Scientist: The target is YbiA, an N-glycosidase from Pseudomonadota. What is the site like?

Colleague: It is a mostly helical surface, with a nonpolar centre and charged residues at the rim.

Scientist: The target sequence is: MQQIEFYRANEKPYGVFSNLYKRPITFEGVEYPTSEHAYQAGKPRKDSVRAWLMAAPSPSLLAMAAHGLYVWDVHPDWSKTKFDRMKRVLQAKFTQHPDLQEILLSTGEARLVEVATVDNAVNRLWGEVKGVGKNMLGTLLMEVRSEIRASLVSSGTAKKKAPRRRSDTKRLAA

Our starting minibinder, with two helices joined by a loop, is: DDDEIEEEKEPIELWIKYSEKFLKKEKKKGEDKDTIKYVEKFLDMLKGMKKKIIKMLKKENFID

Folding the sequences together gives this model.
Amino acid sequence: MQQIEFYRANEKPYGVFSNLYKRPITFEGVEYPTSEHAYQAGKPRKDSVRAWLMAAPSPSLLAMAAHGLYVWDVHPDWSKTKFDRMKRVLQAKFTQHPDLQEILLSTGEARLVEVATVDNAVNRLWGEVKGVGKNMLGTLLMEVRSEIRASLVSSGTAKKKAPRRRSDTKRLAA
Amino acid sequence: DDDEIEEEKEPIELWIKYSEKFLKKEKKKGEDKDTIKYVEKFLDMLKGMKKKIIKMLKKENFID
Repeated sequence: MQQIEFYRANEKPYGVFSNLYKRPITFEGVEYPTSEHAYQAGKPRKDSVRAWLMAAPSPSLLAMAAHGLYVWDVHPDWSKTKFDRMKRVLQAKFTQHPDLQEILLSTGEARLVEVATVDNAVNRLWGEVKGVGKNMLGTLLMEVRSEIRASLVSSGTAKKKAPRRRSDTKRLAA
Repeated sequence: DDDEIEEEKEPIELWIKYSEKFLKKEKKKGEDKDTIKYVEKFLDMLKGMKKKIIKMLKKENFID
């Protein structure tokens, strides 16, 4: 199986898979500068803390600040909902930007892996360090890739293809 | 990278000003000591980054 590794947002062509890649998205009616902003906006309980976080000068500084929030300032269900939120954010990113969608689809069936160098719990959850980790970002990207591809195939069924015959056996012989 | 650092200068300065305003408001409330401590620590980090950028720009003679 082919594997495509990504990490830094400024690498080409696959830096677009990083949540730090600078491309605005609209998510739940709000425009965010990056998918990292859209993801982290779900974490704070207080509007003032959210506004403070969203004022960060870069998505990497945003992520750093958000990781330091105390448990009382984070929505109590965050640990249960963060993966669903990340997937929905990625769906928005790759459906709203045809150029990014084309890059994602161009990876075919390759395994997509976020490869980090710093060995910590966050990097082992969302990516891999020296081949070890859950690679949840890559997994969600591959799920979104598959869903978009399926949607395009459904659109393509409107092309003038002959109706598919049922796969009934030929019971007429013999 | 000098270009990467220069691009962060104005946003960092804006976030420093915003963070100082945020802290002033939260201290008046008097309830959120752990958030205040965390934001103060993060603000010190931002000020350190600003000093690093200014030092680089003076070395390159971009500002006085």

How are substitutions judged?

Colleague: Structures and outcomes alike are computed by comparing predicted complexes, and nothing is measured. Each step modifies the baseline, the best design so far.

Scientist: What does D to H at position 34, in the binder's second helix, do?

Colleague: It ranks higher and is carried forward. The aspartate lay against target W72, whereas the histidine rests on target Y70, and binder T35 now touches and hydrogen-bonds to target D73. Removing a negative charge near D73 may help.

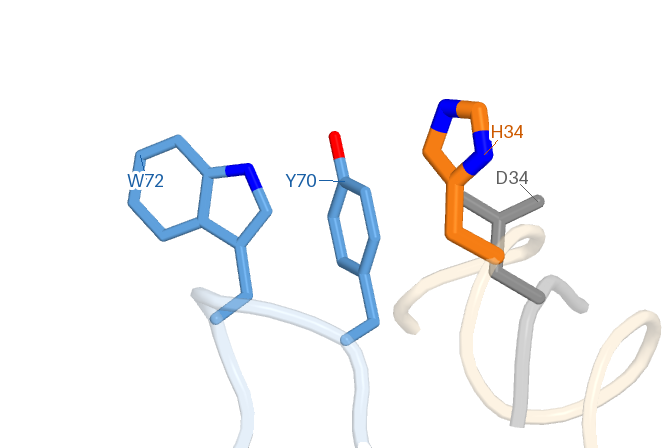
D to H at position 34, with the old side chain gray, the new one orange, and target Y70 and W72 blue. Throughout, dashed lines are the polar contacts of just the one model drawn; only those that persist from model to model count as bonds in the text.

Scientist: And S to N at position 19, in the first helix?

Colleague: That is predicted to weaken binding greatly, so serine stays. Both side chains hydrogen-bond to target W52, but the binder shifts and its W15 loses a hydrogen bond to the W52 backbone. The longer asparagine may need more room.

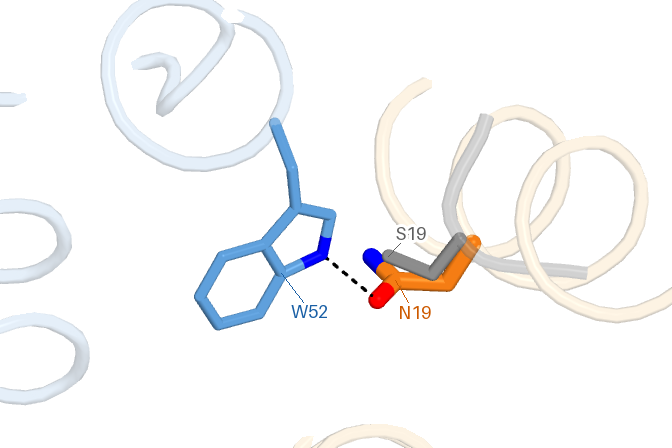
S to N at position 19, beside target W52.

Scientist: What about T to L at position 35, in the second helix?

Colleague: It comes out ahead in the prediction and joins the baseline. Leucine gives up the hydrogen bond to target D73 but still touches it, and also reaches target V49. The added nonpolar contact plausibly outweighs the lost bond.

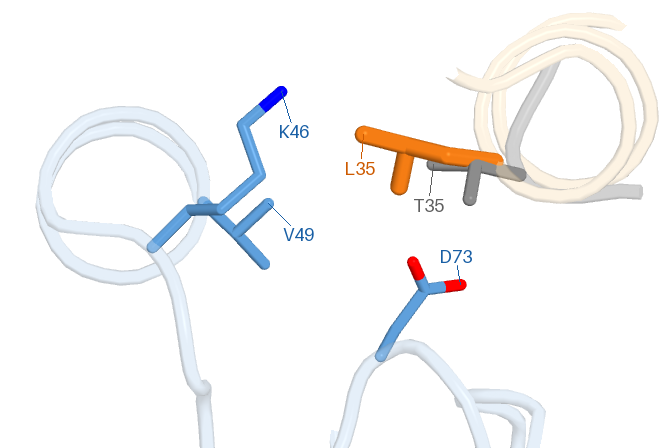
T to L at position 35, with target K46, V49 and D73.

Scientist: How does E to D at position 26, in the first helix, fare?

Colleague: It ranks far lower and is dropped. Glutamate forms a salt bridge with target K46 and a hydrogen bond with target S48. Aspartate, a carbon shorter, holds neither. The binder also moves, and its F22 leaves target V49.

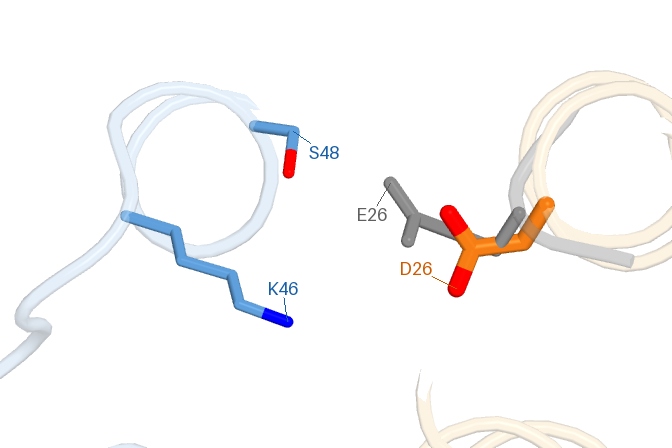
E to D at position 26, with target K46 and S48.

Scientist: And E to T at position 26?

Colleague: The ranking hardly changes, and glutamate stays. Threonine loses the same polar contacts, so that loss alone cannot explain the aspartate result. Here the binder resettles with its Y38 hydrogen-bonded to the backbone of target M64, which may compensate.

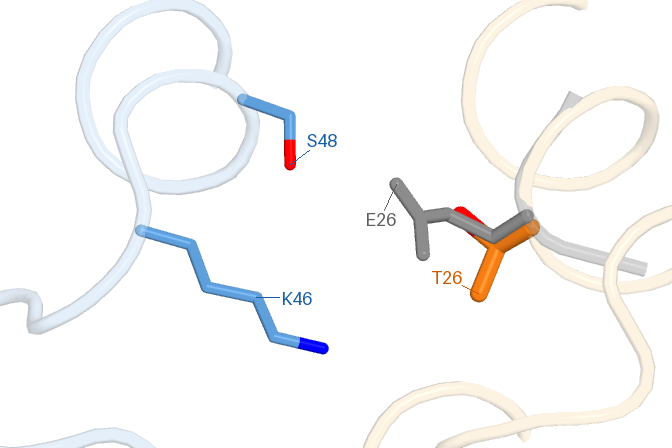
E to T at position 26, with target K46 and S48.

Scientist: The next step is Y to L at position 38, in the second helix. What happens?

Colleague: It is predicted to weaken binding, so tyrosine remains. Tyrosine lies against target W52, G68 and L69 and hydrogen-bonds to the A65 backbone. Leucine touches target V49, L69 and Y70 in a shifted pose. Binder L35 and K41 gain contacts, but W15 loses its hydrogen bond and F22 leaves target S48 and V49. The ring and hydroxyl probably help seat the whole binder.

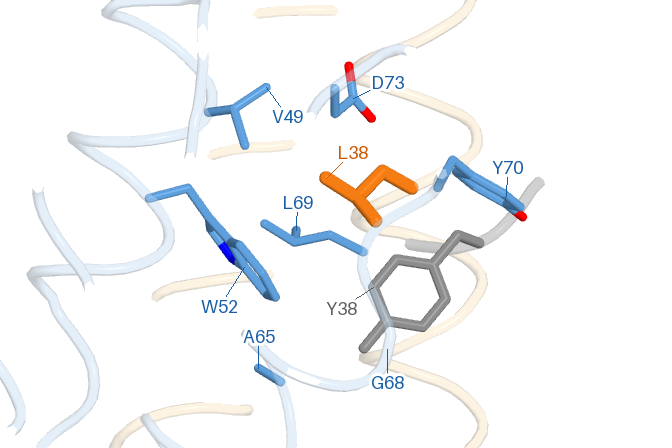
Y to L at position 38, with target residues including W52, A65, G68, L69 and Y70.

Scientist: What about its neighbour, V to Y at position 39?

Colleague: That comes out far behind in the prediction and is discarded. Either residue touches target W52, but with tyrosine, binder F22 loses target V49 and binder E26 loses its salt bridge. The large ring may crowd nearby side chains.

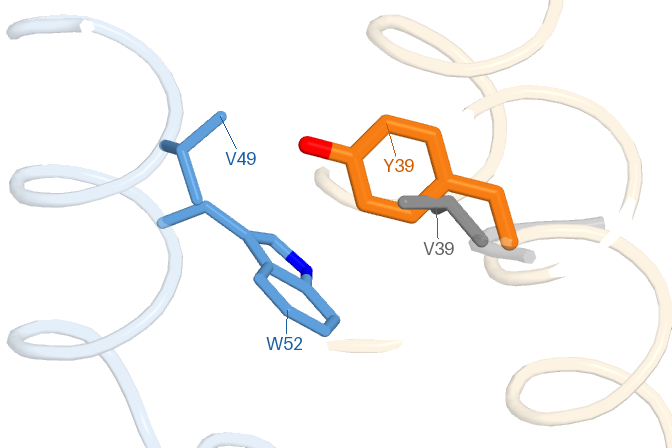
V to Y at position 39, with target V49 and W52.

Scientist: And E to L at position 60, near the end of the second helix?

Colleague: It ranks about level, leaving the baseline unchanged. Glutamate hydrogen-bonds to target N120, outside the main site, while leucine finds no lasting partner.

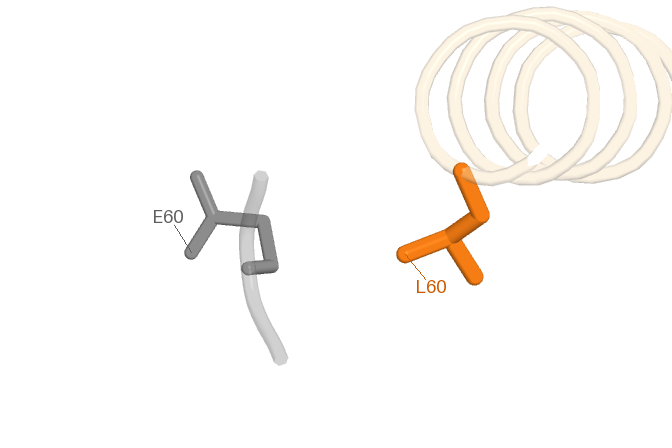
E to L at position 60, with the old binder overlaid on the new pose and no target residue near enough to draw.

Scientist: What does N to H at position 61 do?

Colleague: Predicted binding is much the same, so asparagine stays. Its contact with target Y7 disappears with histidine, suggesting that the contact contributes little.

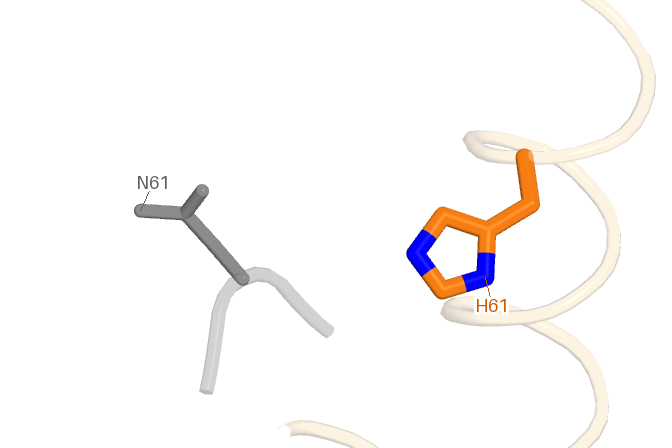
N to H at position 61, with the old binder overlaid on the new pose and no target residue near enough to draw.

Scientist: And E to A at position 60?

Colleague: It comes out even and is not kept. Like leucine, alanine gives up the bond to target N120, which therefore seems dispensable.

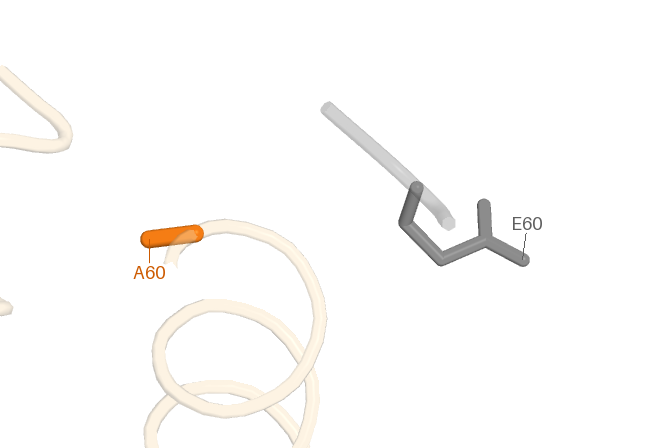
E to A at position 60, with the old binder overlaid on the new pose and no target residue near enough to draw.

Scientist: How about L to F at position 46, midway along the second helix?

Colleague: It ranks much lower, and leucine is retained. Leucine only grazes target L61. Phenylalanine presses against target L61 and M64, but binder M45 loses its own contact with M64. The ring may be displacing a neighbour in a space that is already filled.

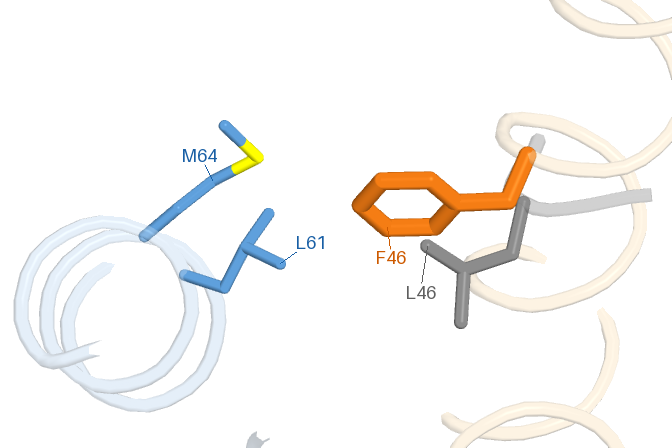
L to F at position 46, with target L61 and M64.

Scientist: What happens with L to H at position 35 together with F to Y at position 62?

Colleague: The pair ranks about the same, and neither is adopted. Histidine keeps target V49, adds K46, and hydrogen-bonds to D73 through its own backbone. At the binder's tail, tyrosine loses phenylalanine's contacts with target S60 and A63. Binder W15 leaves target L61 and the E26 salt bridge breaks, but binder D32 no longer sits near the like charge of target D73. Gains and losses may cancel, though the substitutions cannot be judged separately.

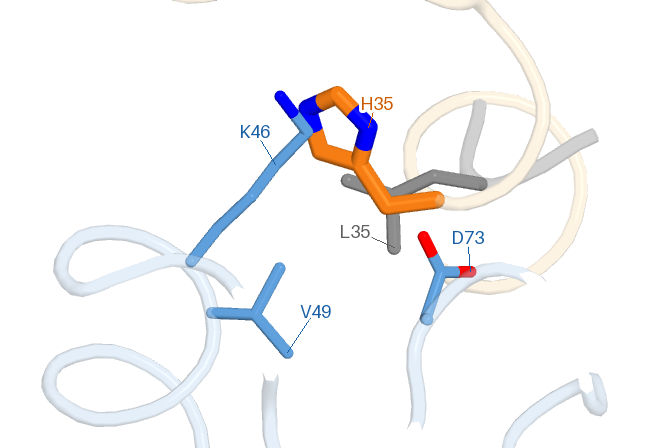
L to H at position 35, with target K46, V49 and D73.

Scientist: And P to D at position 11 with W to F at position 15, both in the first helix?

Colleague: Together they are predicted to strengthen binding greatly, and both enter the baseline. Aspartate touches target P57 as proline did. Phenylalanine cannot make tryptophan's hydrogen bond to the target W52 backbone, yet it still meets W52, A55, A56, P57, L61 and A65. The binder shifts, bringing its L14 onto target P57, its M49 onto target M64, and its Y38 into a hydrogen bond with the M64 backbone. Meanwhile binder Y18 leaves W52, and the E26 salt bridge is lost. A smaller ring may settle more closely, and replacing proline may relax the helix, but neither substitution can take the credit alone.

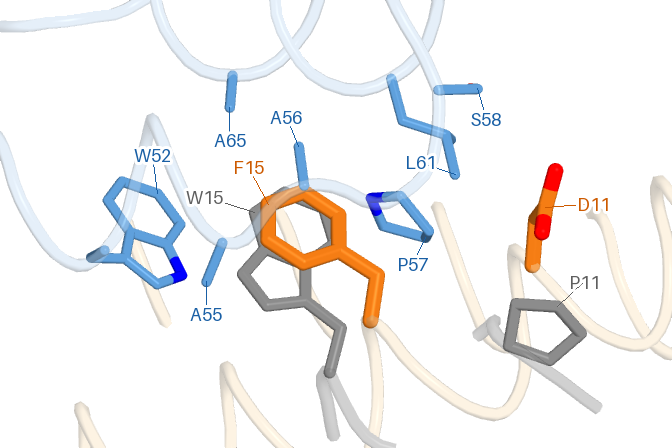
P to D at position 11 and W to F at position 15, with target residues including W52, A55, P57, L61 and A65.

Scientist: What about K to E at position 25 with K to R at position 29, further along that helix?

Colleague: The prediction is essentially unchanged, so both lysines stay. Position 25 has no stable target contact either way, and position 29 just brushes target S48. Salt bridges form from binder E7 to target K22 and from binder E26 to target K46 without evident benefit, perhaps because water competes for such charges.

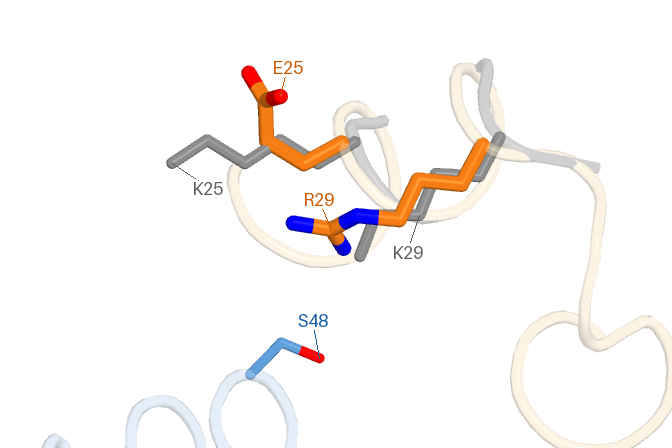
K to E at position 25 and K to R at position 29, with target S48.

Scientist: And K to Q at position 27?

Colleague: It ranks alongside the baseline and is not kept. That fits a first-helix position where neither side chain engages the target consistently.

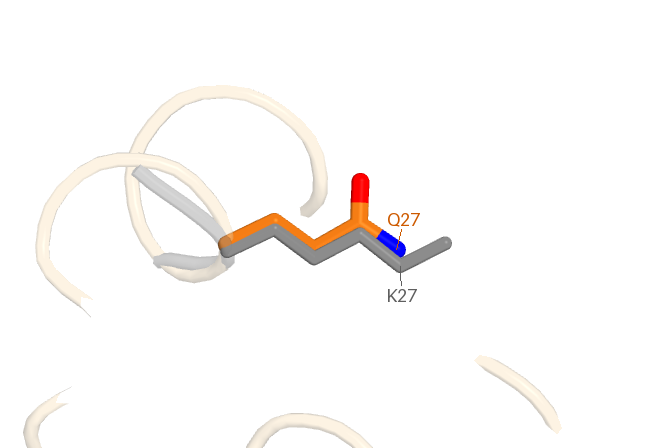
K to Q at position 27, with no target residue near enough to draw.

Scientist: What does S to T at position 19 do?

Colleague: It comes out roughly level, so serine remains. Threonine preserves the hydrogen bond to target W52 and adds some packing against it. Unlike asparagine, it holds its polar group at serine's distance from the backbone, which may be why it is tolerated.

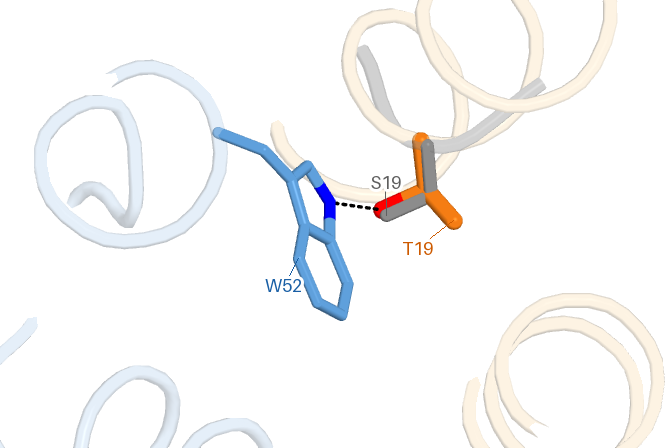
S to T at position 19, beside target W52.

Scientist: Which design is best overall?

Colleague: The one carrying D11, F15, H34 and L35. It ranks far above the start, and its interface is predicted with confidence. Its sequence is: DDDEIEEEKEDIELFIKYSEKFLKKEKKKGEDKHLIKYVEKFLDMLKGMKKKIIKMLKKENFID

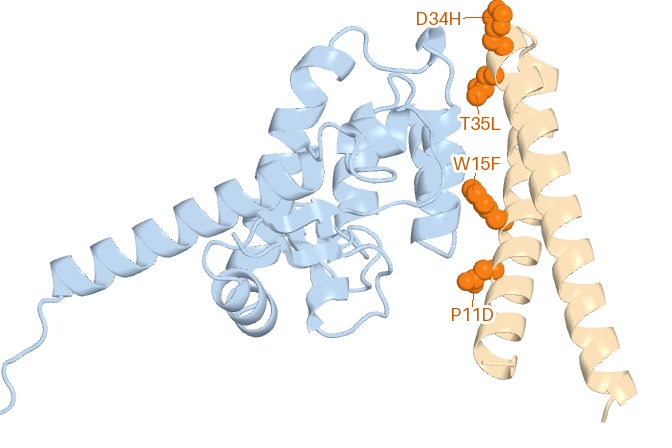
The whole final complex, with the target pale blue, the binder pale orange, and side chains that differ from the start as orange spheres.

Scientist: So what does this target want from a binder?

Colleague: The predictions favor closely fitted, largely nonpolar packing around target W52 and across P57, L61, M64 and A65. Binder F15, F22, Y38 and F42 supply the rings, with Y38 also hydrogen-bonding to the target backbone, while M45 and M49 cover M64. F15 is supported only as a pair with D11. Position 19 suits a short hydroxyl side chain facing W52, position 34 a histidine by target Y70 and W72, and position 35 a leucine reaching target V49.

They disfavor bulky rings at binder positions 39 and 46, leucine at 38, asparagine at 19 and aspartate at 26. Extra salt bridges at the rim and substitutions in the tail offer little predicted benefit.